# Antibody variants against TsaE, replacement by replacement

The target was the tRNA threonylcarbamoyladenosine biosynthesis protein TsaE from Hyphomicrobiales.

Target sequence: MARESLFLDTPEATDALGRSLAQRLRPGALVLLSGELGAGKSALARALIRALMDDPGLEVPSPSFSLVQPYRGENRAILHADLYRLGHEAEMDELGLFDDPDAIRLVEWPERAPSLLDLADLAIRLDIPPGGAGRTATLDWAD

Starting antibody Fv, with its heavy chain (HC) and light chain (LC) each numbered sequentially: VH: QVQLVQSGAEVKKPGASVKVSCKAFGYKFTIGVFHWVRQAPGQGLEWVGWIFVPLDITNYAQKFQGRVTMTRDTSISTAYMELSRLRSDDTAVYYCARRNGGESGLGIWGQGTMVTVSS VL: DIQMTQSPSSVSASVGDRVTIACRASESVSNALNWYQQRPGKAPQLLIYAASKLGSGVPSRFSGSGSGTDFTLTINSLQPEDFATYYCQQSSGPTFTFGGGTKLEIK

All structures and binding effects described here were predicted by computation, and none were measured.

## 1. HC I31→L and HC P54→L

HC I31, in CDR-H1, lay against target A120, L122, D140, W141 and A142, while HC P54, in CDR-H2, touched target A123 and D140. Changing both to leucine was predicted to diminish binding sharply, so the starting design stayed. The variant could not be placed reliably on the target. Altered side-chain shape or the loss of proline's rigidity may have been responsible.

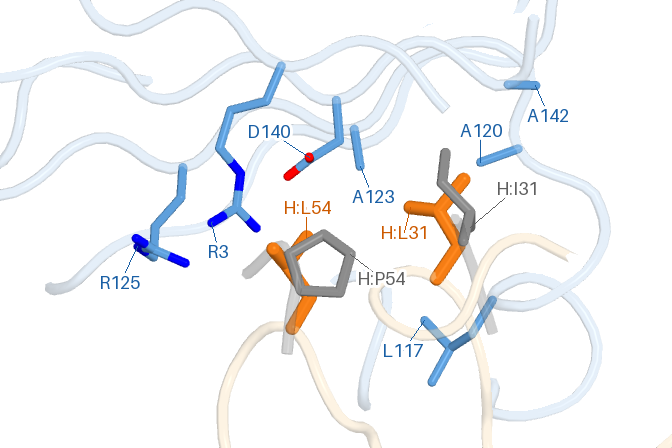
HC I31→L and HC P54→L near target A120, A123, D140 and A142, with old side chains gray, new ones orange and target residues blue. Each close-up shows one of several predicted models, with close polar atoms joined by dashes; only those that persist from model to model count as bonds in the text.

## 2. HC V33→D and HC D56→I

In CDR-H1, HC V33 rested against target L117 and D118, and its backbone hydrogen-bonded to that aspartate. HC D56, in CDR-H2, only grazed target R125. The predicted effect was strongly negative, and no dependable binding arrangement emerged. Aspartate at HC 33 would put a negative charge beside an acid and a hydrophobic leucine, a plausible mismatch.

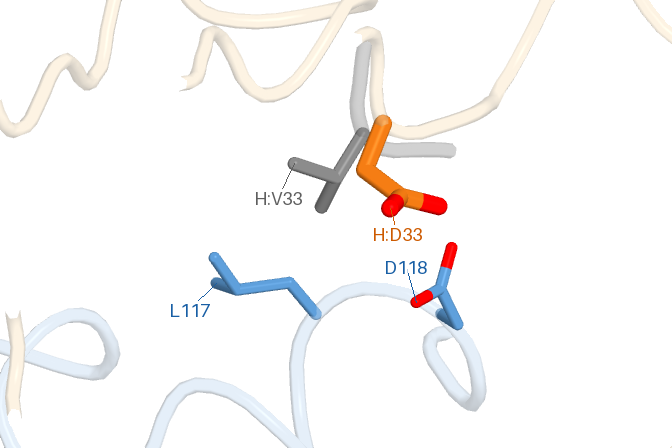
HC V33→D beside target L117 and D118, with the variant overlaid on the earlier design's pose.

## 3. HC V33→D and LC S28→E

The same replacement beside target L117 and D118 now came with one at LC S28, a CDR-L1 residue whose backbone hydrogen-bonded to target H88. This pair was predicted to diminish binding greatly, again leaving the antibody's placement uncertain. Suspicion fell on the shared HC V33→D, although it was never tried alone.

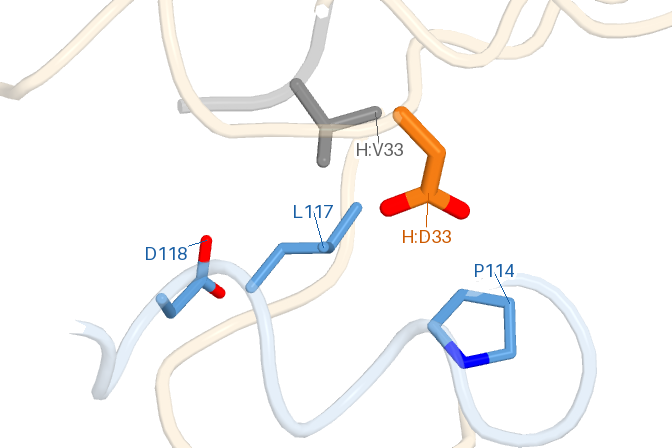
HC V33→D with target P114, L117 and D118.

## 4. HC F29→R

HC F29, in CDR-H1, had no consistent contact with the target. With arginine there, the predicted effect was positive, and this variant became the best design so far. The arginine made no lasting contact either, but neighboring HC K28 now touched target A142. A positive charge may have suited this acidic part of the target, though direct contacts did not explain the gain.

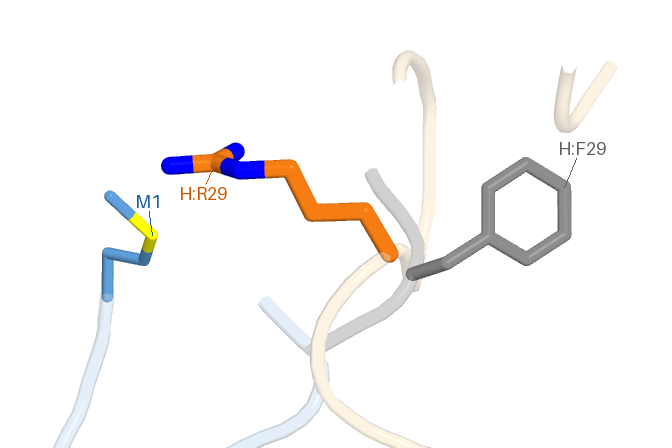
HC F29→R with target M1.

## 5. HC Y27→W

HC Y27, also in CDR-H1, leaned on target D143. Tryptophan left predicted binding essentially unchanged and was not kept. The larger ring found no regular partner, and HC K28 lost target A142, while HC R29 gained a hydrogen bond to the backbone of target A120. These changes may have offset one another.

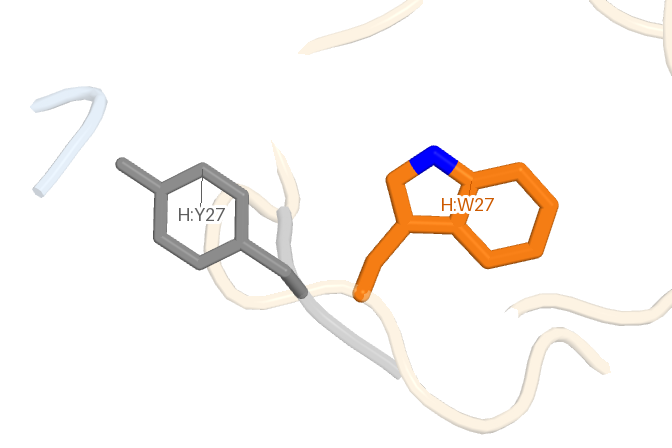
HC Y27→W, with the old binder overlaid on the new pose and no target residue near enough to draw.

## 6. HC Y27→M and HC V33→Y

Before these replacements, HC Y27 touched target D143 and HC V33 sat against target L117 and D118. The predicted effect was strongly negative. No trustworthy complex was available to inspect, but tyrosine is much bulkier than valine and may have crowded a spot where the antibody backbone came close to the target.

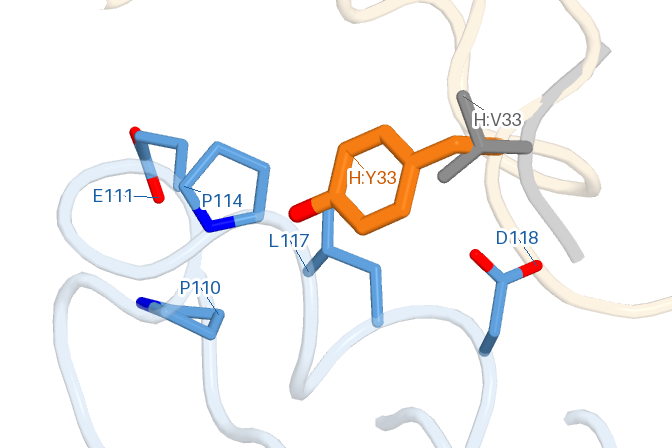
HC V33→Y among target P110, E111, P114, L117 and D118, with the variant overlaid on the earlier design's pose.

## 7. HC T30→V and HC L55→N

HC T30, in CDR-H1, brushed target W141, and HC L55, in CDR-H2, nestled against target S34, A123 and R125. Together the replacements were predicted to diminish binding.

HC V30 had no persistent contact, HC N55 kept only target R125, and nearby HC F52 lost target L32 and A123. New bonds elsewhere, including a salt bridge from HC R98 to target D118, did not compensate. Polar asparagine probably fitted this largely hydrophobic patch less well than leucine.

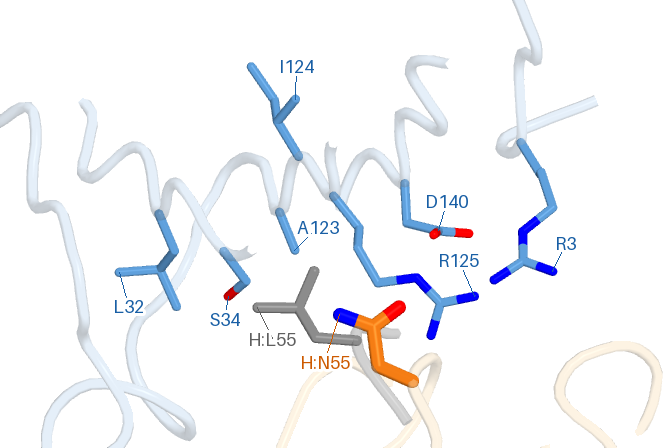
HC L55→N near target L32, S34, A123, I124 and R125.

## 8. HC R29→L and LC S28→G

Neither HC R29 nor LC S28 held a stable target contact in the best design so far. The predicted effect of replacing both was negative. The new residues also stayed unengaged, and HC K28 lost target A142, although bonds to target R3 and D118 appeared elsewhere. The contacts gave no clear explanation, but the result fitted a preference for arginine at HC 29.

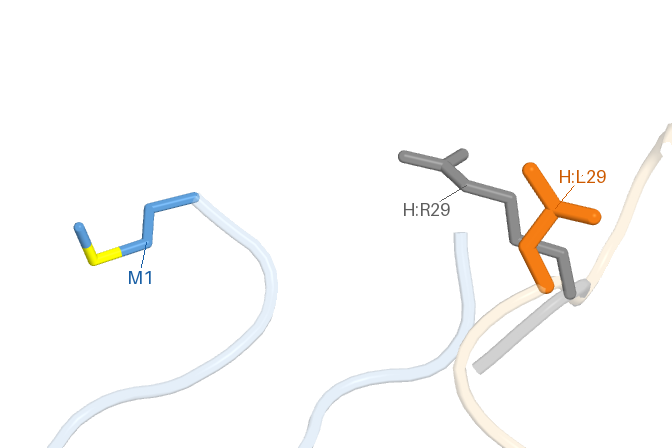
HC R29→L with target M1.

## 9. HC I31→P and HC F52→L

HC I31 touched target A120, D140, W141 and A142, and the ring of HC F52, in CDR-H2, covered target L32, L117 and A123. This variant was predicted to diminish binding severely and had no reliable placement. Proline could have distorted CDR-H1, and leucine could have left the hydrophobic patch underfilled.

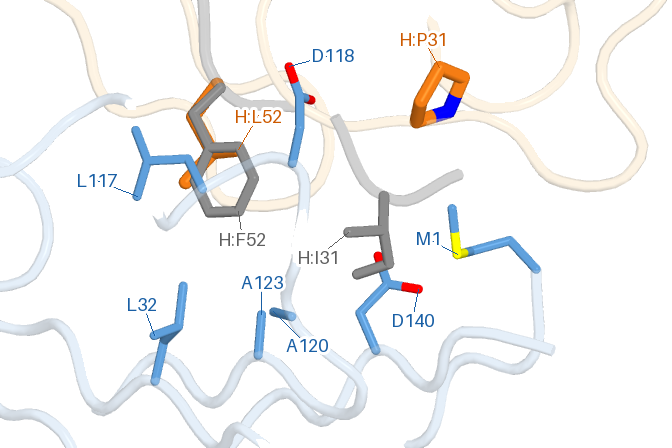
HC I31→P and HC F52→L near target L32, L117, A120, A123 and D140.

## 10. LC S30→G and LC S92→N

Both serines made only glancing contacts, LC S30 in CDR-L1 with target A90 and LC S92 in CDR-L3 with target E89. The pair was predicted to boost binding greatly, and both replacements were carried forward.

LC G30 had no regular contact, but LC N92 touched target H88 and A90 and hydrogen-bonded to the backbone of target E89 and A90. Meanwhile, HC R29 met target L119 and bonded to the backbone of target D118 and A120, while HC R99 lost its salt bridge to target D118. Asparagine's longer reach and amide group likely helped, though its contribution was not isolated.

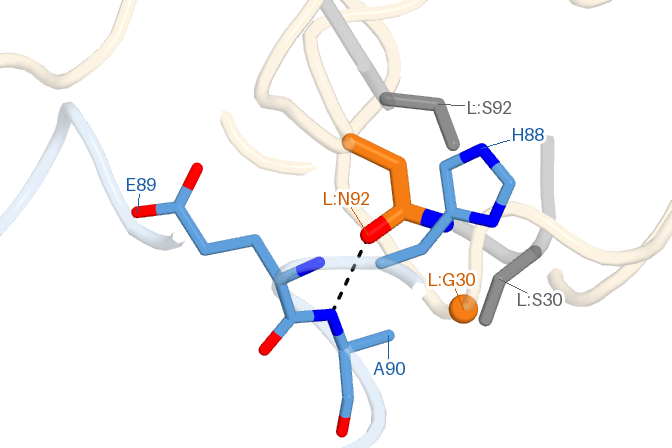
LC S92→N and LC S30→G with target H88, E89 and A90.

## 11. HC T30→L and LC N92→Q

By now HC T30 touched target M1 and hydrogen-bonded to the backbone of target W141 and A142, much as LC N92 did with target E89 and A90. Replacing them had a large negative predicted effect.

HC L30 retained only target M1, and LC Q92 engaged only target H88. Both sets of backbone bonds were gone, probably because leucine lacks a hydroxyl and glutamine carries its amide one carbon farther out.

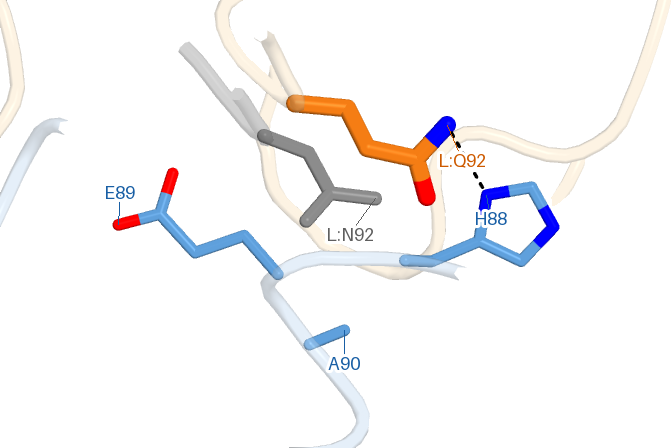
LC N92→Q with target H88, E89 and A90.

## 12. HC I57→L

HC I57, in CDR-H2, spanned target E111 and L117. Leucine was predicted to diminish binding, so isoleucine stayed. The new side chain kept target E111 but lost L117, and HC R29 lost target A142. Because the two isomers are alike in size and hydrophobicity, the position of the branch probably mattered.

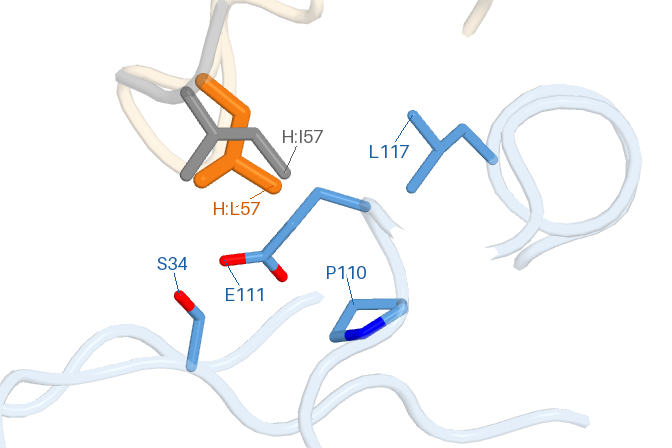
HC I57→L with target S34, P110, E111 and L117.

## 13. HC V33→I and HC E103→S

HC V33 still met target L117 and D118, whereas HC E103, in CDR-H3, had no consistent partner. For this pair, the predicted effect was strongly negative.

HC I33 preserved valine's contacts and added target P114, but HC T30 lost its backbone-to-backbone bond with target A142. The extra carbon may have nudged CDR-H1, although such modest contact changes did not fully explain the drop, and HC E103→S may have contributed.

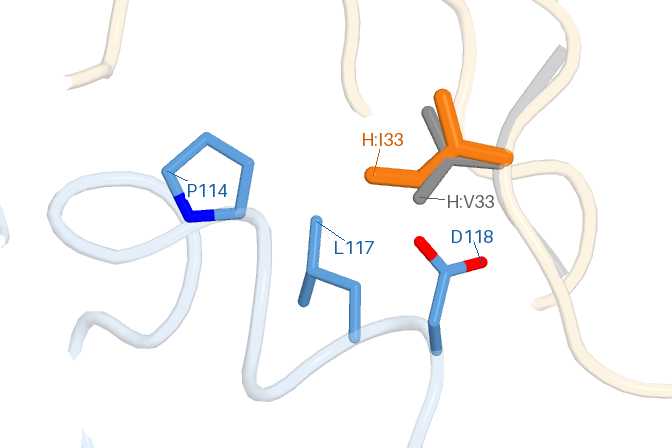
HC V33→I with target P114, L117 and D118.

## 14. HC F52→M and HC D56→A

HC F52 lay across target L32, L117 and A123, while HC D56 skimmed target R125. These replacements were predicted to diminish binding markedly. Methionine held only target L117, alanine made no lasting contact, and HC L55 lost target L32, S34 and I124. The rigid aromatic ring may have both filled the patch and supported the nearby leucine.

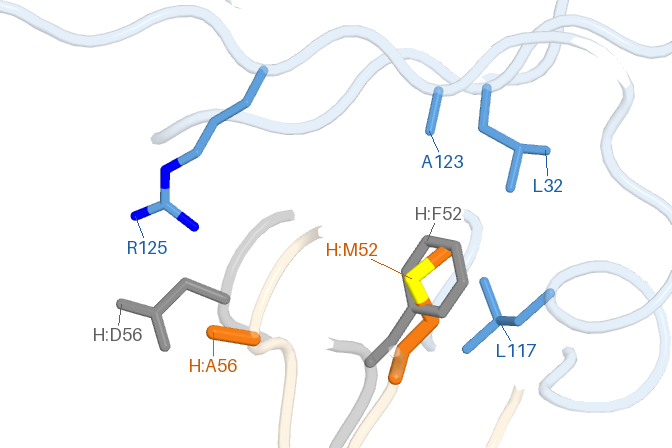
HC F52→M and HC D56→A with target L32, L117, A123 and R125.

## 15. HC V53→P and LC G30→S

Neither HC V53, in CDR-H2, nor LC G30 contacted the target consistently. Introducing proline and restoring serine was predicted to boost binding, making this the best design so far.

The new contacts were faint: HC P53 brushed target R3, and LC S30 brushed target A90 and D93. Both replacements restrict backbone freedom and may have steadied their loops, but neither could be credited alone.

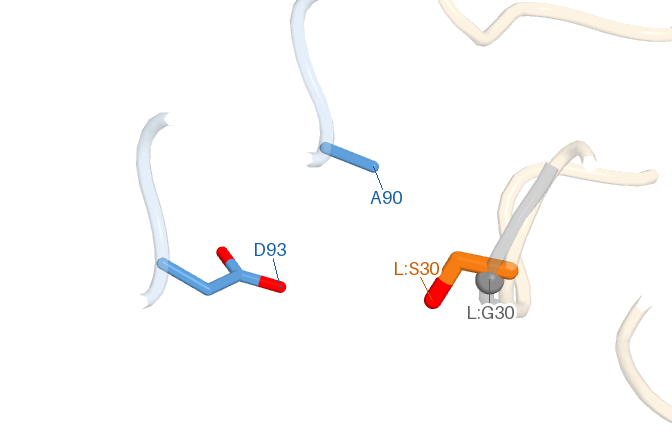
LC G30→S with target A90 and D93.

## 16. HC V33→P and LC N92→S

HC V33 touched target L117 and bonded through its backbone to target D118, while LC N92 bonded to the backbone of target E89 and A90. The predicted effect was large and negative.

The antibody shifted on the target. HC P33 still touched both of valine's partners but, lacking a backbone NH, lost the hydrogen bond. LC S92 merely grazed target E89, and HC R29 lost its bonds to target L117 and D118. Either replacement could have loosened an anchor.

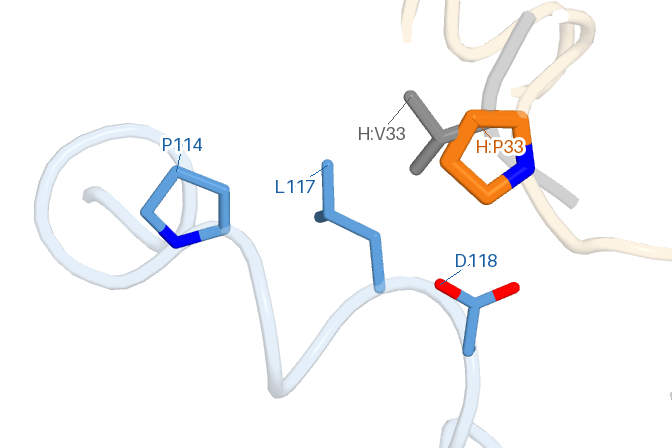
HC V33→P with target P114, L117 and D118.

## 17. HC D56→G

HC D56 had only marginal contact with target R125. The predicted effect of glycine was roughly neutral, and it was not adopted. That contact faded, while HC N59 gained a hydrogen bond to the backbone of target E111. The aspartate seemed dispensable, which pointed toward the accompanying replacements as the main problems in variants 2 and 14.

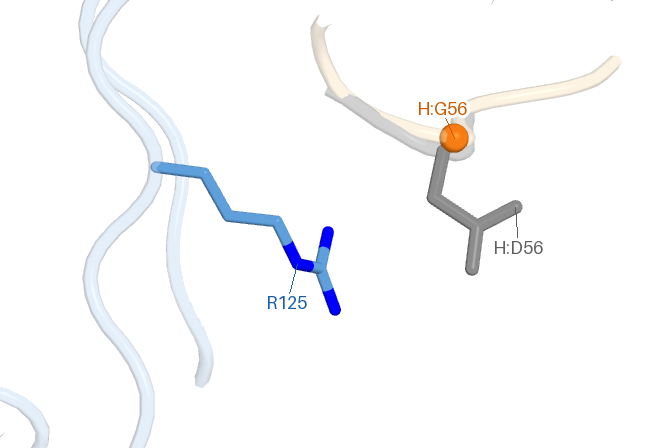
HC D56→G with target R125.

## The final design and what TsaE wants from a binder

Variant 15 was the best overall, with a large predicted boost in binding over the start. It carried HC F29→R, HC V53→P and LC S92→N, with LC 30 back at its original serine.

Final sequence: VH: QVQLVQSGAEVKKPGASVKVSCKAFGYKRTIGVFHWVRQAPGQGLEWVGWIFPPLDITNYAQKFQGRVTMTRDTSISTAYMELSRLRSDDTAVYYCARRNGGESGLGIWGQGTMVTVSS VL: DIQMTQSPSSVSASVGDRVTIACRASESVSNALNWYQQRPGKAPQLLIYAASKLGSGVPSRFSGSGSGTDFTLTINSLQPEDFATYYCQQSNGPTFTFGGGTKLEIK

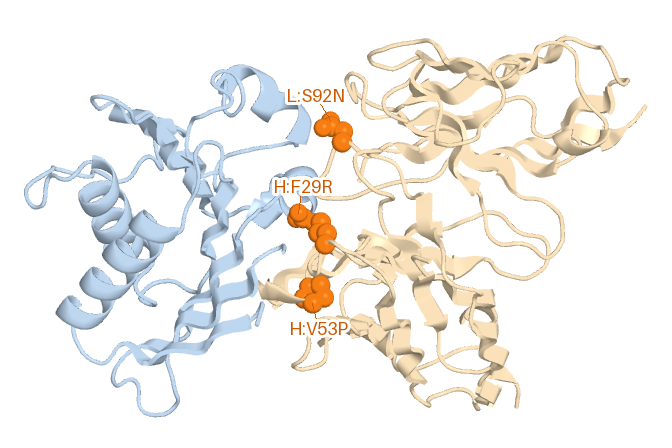
The whole final complex, with the target pale blue, the binder pale orange and side chains that differ from the start as orange spheres.

The predictions favored closely fitted hydrophobic side chains over target L32, P114, L117 and A123. That meant aromatic rings at HC W50 and F52, leucine at HC 55, isoleucine at HC 57 and a compact valine at HC 33, its backbone free to bond with target D118.

Around that core, they favored polar side chains that reached the target's backbone: HC R29 at target L117, D118 and A120, HC T30 at target W141 and A142, and LC N92 at target E89 and A90. HC P53 with LC S30 was also preferred, while HC 27 and HC 56 each tolerated a lone replacement.

The predictions argued against charge, added bulk or proline at HC 33, nonaromatic residues at HC 52, a polar residue at HC 55 and leucine at HC 57. They also disfavored replacing HC I31, removing the hydroxyl at HC 30, and lengthening or shortening LC N92. Apart from HC 57, these cautions came from paired replacements, so the share of each position remained an inference.